Client: The target is a cupin type-2 domain-containing protein.

Target sequence: MNNWLIQKKFQLPIEYTTVAADWKQRGYSCNSFTDPPGREWRDFIHPCDELVTVVDGQLQLIIQGQPWILEPGDEIFIPRGAIHTVKNIYTTTTYWFYGYCFD

Starting minibinder: MSEEEIKDAKELMELFKKNIDPKIVKNMTEEEKESALSQAGDLIYYMIKAGLPRKKKERYVKEIAELVNKYLSQ

Consultant: Every structure and binding outcome discussed here is a computational prediction, not a measurement.

Client: The binder's Glu63, in helix 4, rests against target Pro47. What happens to binding with E63R?

Consultant: It probably stays level, so the starting design remains the current lead. Arg63 also meets Pro47, suggesting that this contact depends more on the side chain's carbon stem than on its charge.

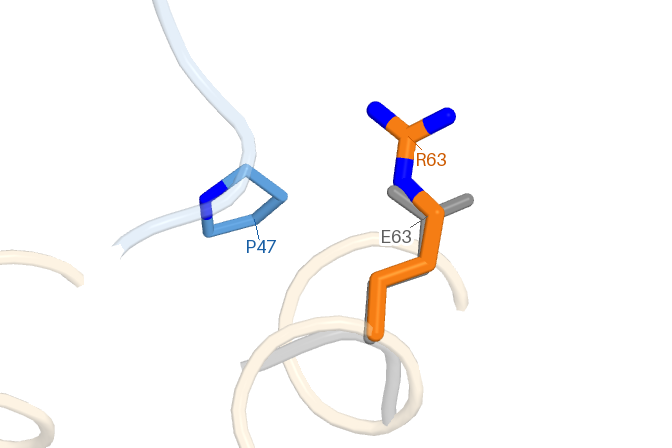
E63R beside target Pro47, with the old side chain gray, the new one orange and the target blue. Dashes in these pictures mark polar contacts in a single prediction; the discussion ignores those that don't recur across predictions.

Client: Binder Tyr60, in helix 4, touches target Pro47 and Phe102 and hydrogen-bonds to the Asp103 backbone. How would you characterise Y60R?

Consultant: Predicted binding is impaired, and Tyr60 stays. The mutant has no reliable pose, so I can only infer that this design depends on the tyrosine's contacts.

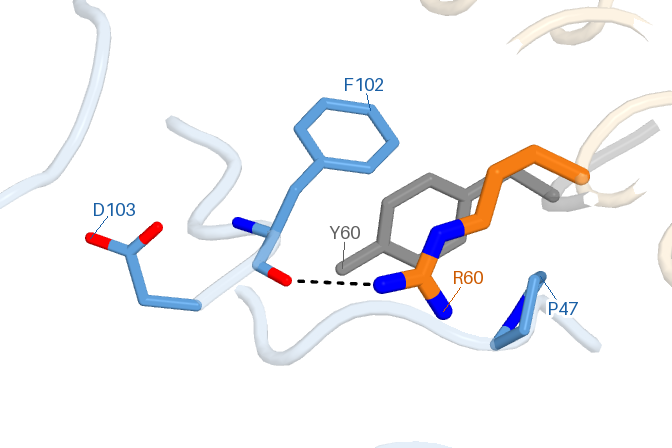
Y60R with target Pro47, Phe102 and Asp103.

Client: Lys56, in the same binder helix, also hydrogen-bonds to the target's Asp103 backbone. Does binding rise after K56Y?

Consultant: No, it is predicted to fall, so Lys56 is kept. The binder's placement becomes uncertain. Perhaps a stiff, neutral ring cannot replace a flexible, positive side chain beside the target's acidic end.

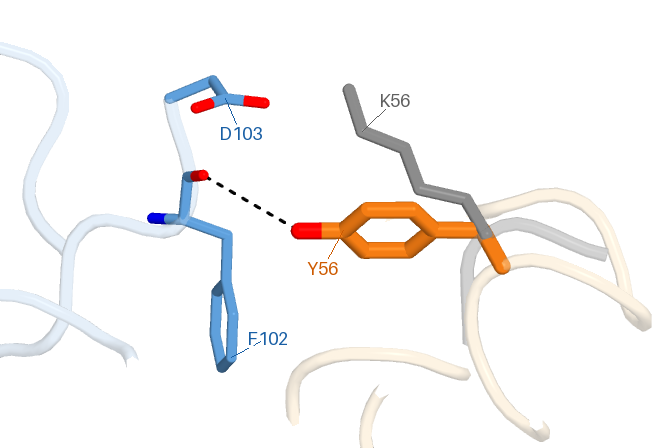
K56Y with target Phe102 and Asp103.

Client: Binder Leu67, in helix 4, lies against target Ile45, His46 and Pro47. How does L67A compare with the current lead?

Consultant: It is expected to bind worse and is dropped. No trustworthy pose emerges, but alanine is plausibly too short to cover this stretch of target loop.

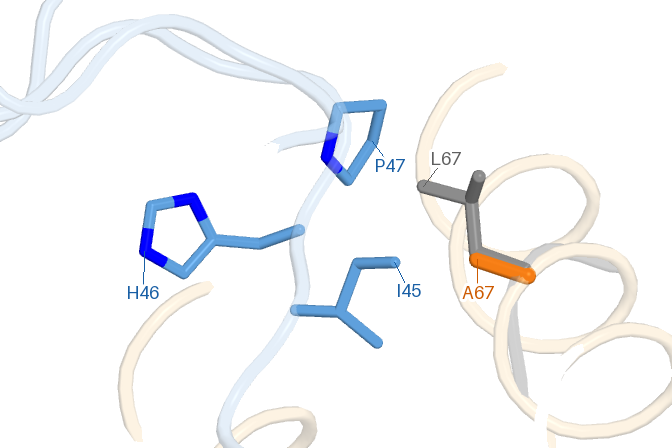
L67A laid onto the earlier design's pose, with target Ile45, His46 and Pro47.

Client: What happens when L67F replaces that same loop-facing leucine?

Consultant: Binding probably deteriorates, again without a dependable pose. With both a smaller and a larger residue faring worse, the site seems to suit leucine's size and shape. Leu67 stays.

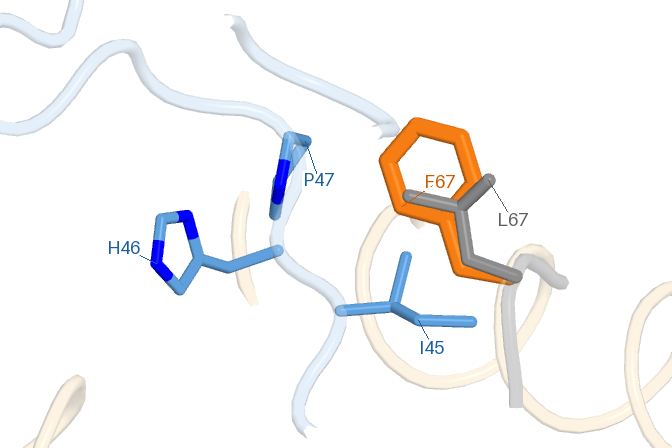
L67F with target Ile45, His46 and Pro47.

Client: Binder Asp42, in helix 3, hydrogen-bonds to target Tyr98 and Tyr100. What is the outcome of D42F?

Consultant: Improved binding is predicted, making this the current lead. Phe42 gives up those bonds and nestles among target Phe33, Trp41, Phe44 and Tyr98. This aromatic patch likely suits a nonpolar ring better than a charge, which is costly to bury. Binder Ser35 also gains a hydrogen bond to the target's Arg42 backbone.

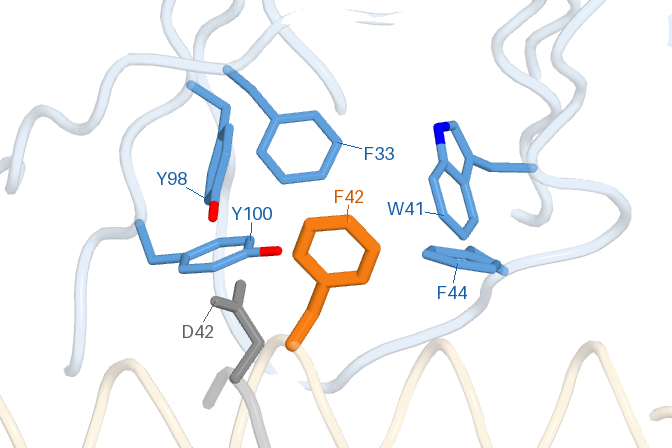
D42F with target Phe33, Trp41, Phe44, Tyr98 and Tyr100.

Client: Binder Met47, in helix 3, touches target Phe102. Does M47I raise binding?

Consultant: No, computed binding falls, and Met47 remains. Ile47 still reaches Phe102, so that contact does not explain it. Elsewhere, binder Glu31 nears the like-charged target Glu40, and binder Gln39 loses a hydrogen bond to the target's His46 backbone. Either might contribute.

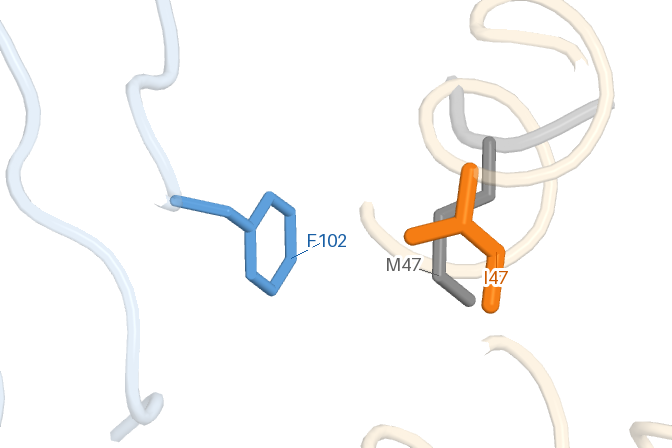
M47I with target Phe102.

Client: In the current lead, that helix 3 Gln39 touches target Phe44, Ile45 and His46, hydrogen-bonding to the backbone of the last two. How does Q39S compare?

Consultant: It is predicted to bind better and becomes the current lead. Ser39 keeps the Phe44 contact and the Ile45 backbone bond while letting go of His46. A short polar residue may supply that bond with less crowding and less flexibility to lose.

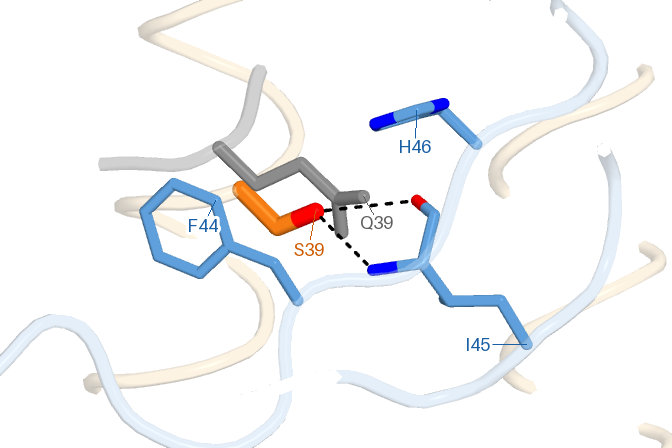
Q39S with target Phe44, Ile45 and His46.

Client: Binder Tyr46, in helix 3, now lies against target Ser29, Tyr100 and Phe102. What happens with Y46A?

Consultant: Binding probably improves by a large margin, and the current lead now carries D42F, Q39S and Y46A. Ala46 touches only Tyr100, but binder Ser38 gains contact with target Trp41, binder Ala50 meets target Phe102, and binder Lys56 hydrogen-bonds to the target's Asp103 backbone again. Removing the bulky ring may let the whole helix settle more snugly.

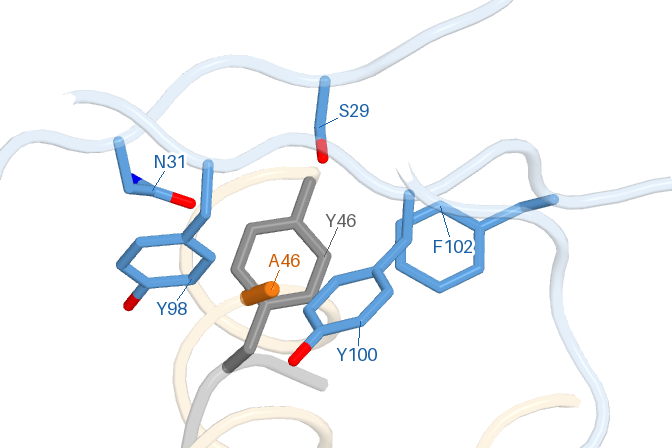
Y46A with target Ser29, Asn31, Tyr98, Tyr100 and Phe102.

Client: Binder Glu63 still rests on target Pro47. How would you characterise E63K?

Consultant: Predicted binding is essentially unchanged, so Glu63 stays. Lys63 touches Pro47 as glutamate and arginine do, again suggesting that charge matters little here.

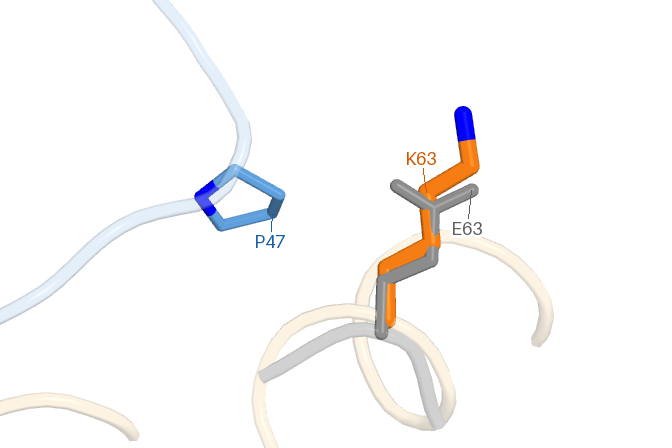
E63K with target Pro47.

Client: Binder Tyr60 now contacts target Pro47, Cys48 and Phe102 and bonds to the Asp103 backbone. Does binding rise with Y60R on the current lead?

Consultant: No, it is expected to stay flat, and Tyr60 is retained. Arg60 touches Cys48 and hydrogen-bonds to the Phe102 backbone. Binder Lys56 loses target Asp103, while binder Ser39 gains hydrogen bonds to target His46. The same mutation sets the starting design back, so a better-fitting helix 3 may reduce the reliance on this tyrosine.

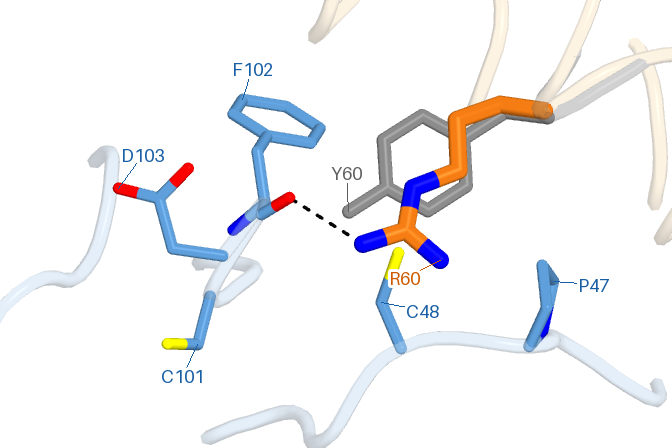
Y60R with target Pro47, Cys48, Cys101, Phe102 and Asp103.

Client: Binder Ile64, in helix 4, also touches target Pro47. How does I64L compare with the current lead?

Consultant: It is modelled to bind comparably and is not adopted. Leu64 reaches target Ile45 as well as Pro47, but other contacts lapse, including binder Ser39 with target Phe44 and binder Leu43 with target Tyr100. Gains and losses may cancel.

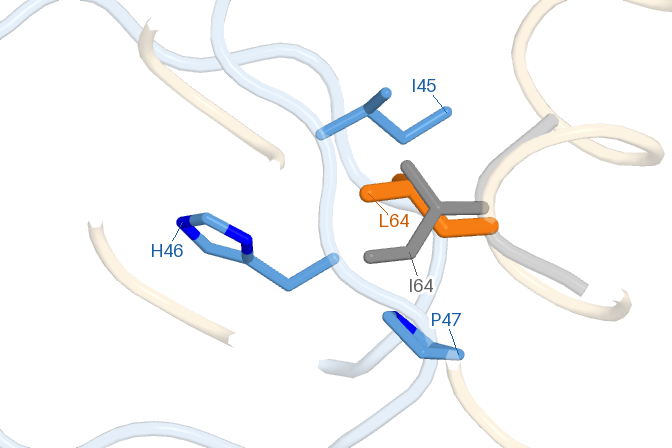
I64L with target Ile45, His46 and Pro47.

Client: Binder Tyr71, late in helix 4, leans on target Ile83. What happens with Y71F?

Consultant: Binding probably holds steady, and Tyr71 stays. Phe71 keeps Ile83 and adds target Asp43, so the hydroxyl appears dispensable.

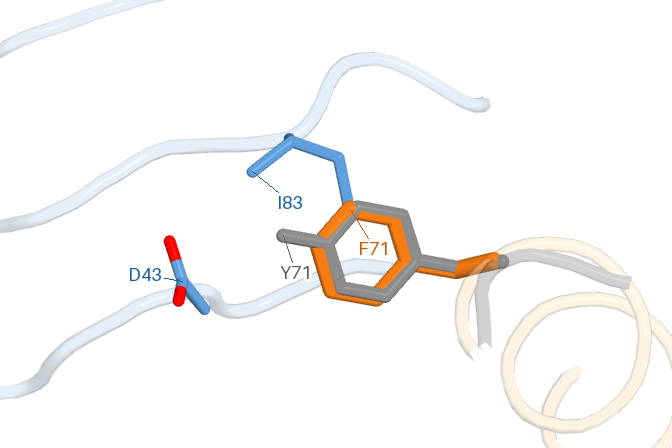
Y71F with target Asp43 and Ile83.

Client: Binder Leu43, in helix 3, sits against target Cys48, Tyr100 and Phe102. What is the outcome of L43F?

Consultant: Computed binding is about the same, so Leu43 remains. Phe43 keeps those partners and adds target His46 and Pro47. There seems to be room for a ring, though leucine may already provide the useful nonpolar cover.

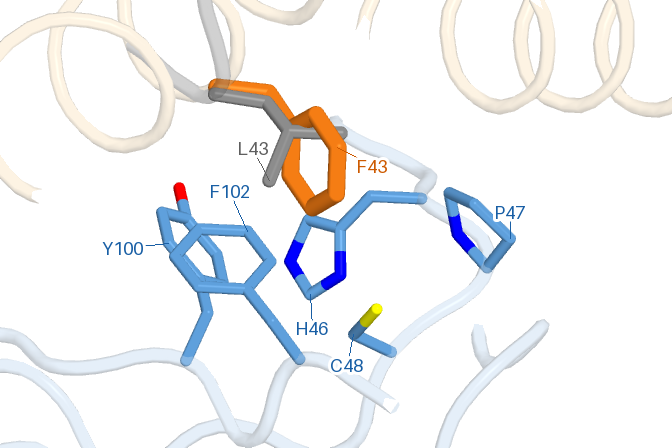
L43F with target His46, Pro47, Cys48, Tyr100 and Phe102.

Client: Binder Ser35, in helix 3, hydrogen-bonds to the target's Arg42 backbone. Does binding rise after S35W?

Consultant: No, it is predicted to fall sharply, and Ser35 is kept. Trp35 bonds to the target's Asp43 backbone instead and touches Asp43 and Ile45. Binder Ser39 loses both target Phe44 and its Ile45 backbone bond, and binder Glu31 no longer rests against target Arg42. The large ring likely disturbs the helix's fit along this loop.

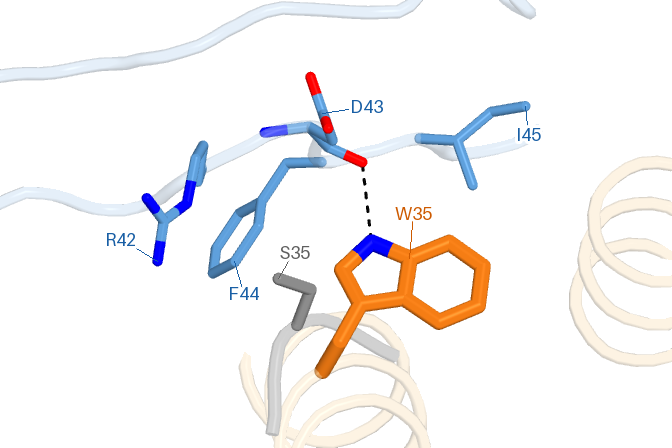
S35W with target Arg42, Asp43, Phe44 and Ile45.

Client: Binder Ala46 touches just target Tyr100. How does A46Q compare with the current lead?

Consultant: It is expected to bind worse, so Ala46 stays. Gln46 hydrogen-bonds to target Ser29, Asn31 and Tyr98, yet binder Ser38 and Ser39 lose their contacts with target Trp41 and Phe44, respectively. Like tyrosine, glutamine may gain local contacts at the expense of the helix's overall fit.

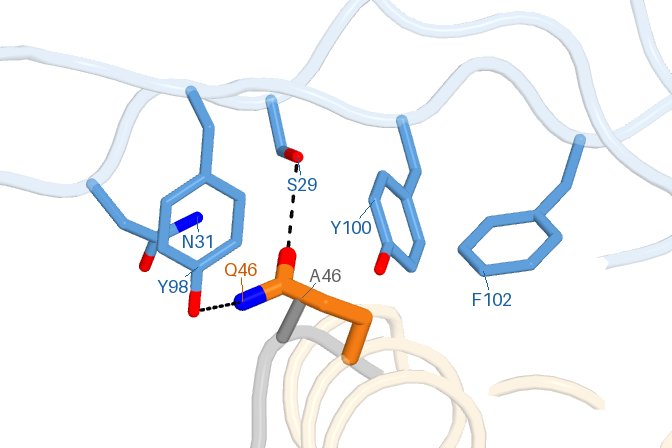
A46Q with target Ser29, Asn31, Tyr98, Tyr100 and Phe102.

Client: Binder Phe42 sits among target Phe33, Trp41, Phe44 and Tyr98. What happens with F42Y?

Consultant: Binding probably deteriorates, and Phe42 is retained. Tyr42 has the same neighbours, so its contacts offer no clear explanation. Burying a hydroxyl without a hydrogen-bond partner may be the cost.

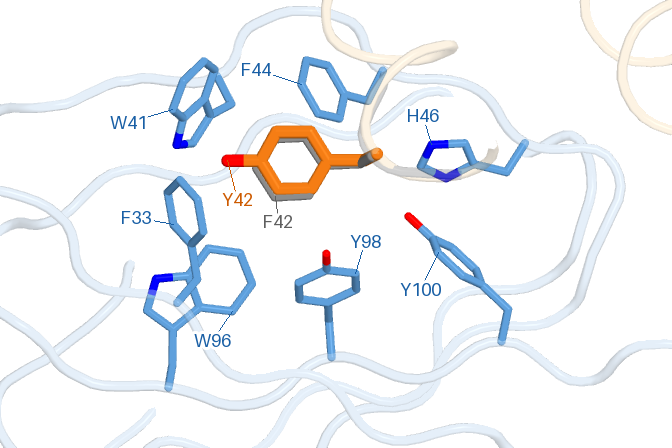
F42Y with target Phe33, Trp41, Phe44, His46, Trp96, Tyr98 and Tyr100.

Client: Which design is best overall?

Consultant: The mutant carrying Q39S, D42F and Y46A, which is predicted to bind far better than the start.

Its sequence: MSEEEIKDAKELMELFKKNIDPKIVKNMTEEEKESALSSAGFLIYAMIKAGLPRKKKERYVKEIAELVNKYLSQ

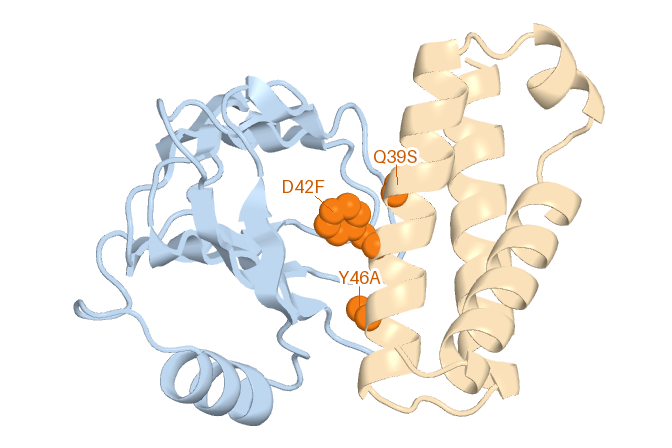
The whole final complex, with the target pale blue, the binder pale orange and the side chains that differ from the start as orange spheres.

Client: What does this target want from a binder?

Consultant: The predictions favor a helix 3 that fits closely against the target's aromatic surface. Binder position 42 does best with phenylalanine, facing target Phe33, Trp41, Phe44 and Tyr98. Around it, small binder residues are preferred: serines at 35 and 39 to hydrogen-bond to the target's loop backbone, and alanine at 46 against target Tyr100. Leucine or phenylalanine at 43 and methionine at 47 cover target Phe102.

On helix 4, they favor binder Leu67 against target Ile45, His46 and Pro47, with binder Lys56 and Tyr60 holding the target's Asp103 backbone, although Tyr60 seems less critical once helix 3 carries the three mutations. Binder position 63 accepts either charge, and 64 and 71 tolerate conservative swaps.

The predictions argue against bulk at binder positions 35 and 46, aspartate or tyrosine at 42, isoleucine at 47, tyrosine at 56, and alanine or phenylalanine at 67. Extra contacts at one position appear to matter less than letting the rest of the binder fit.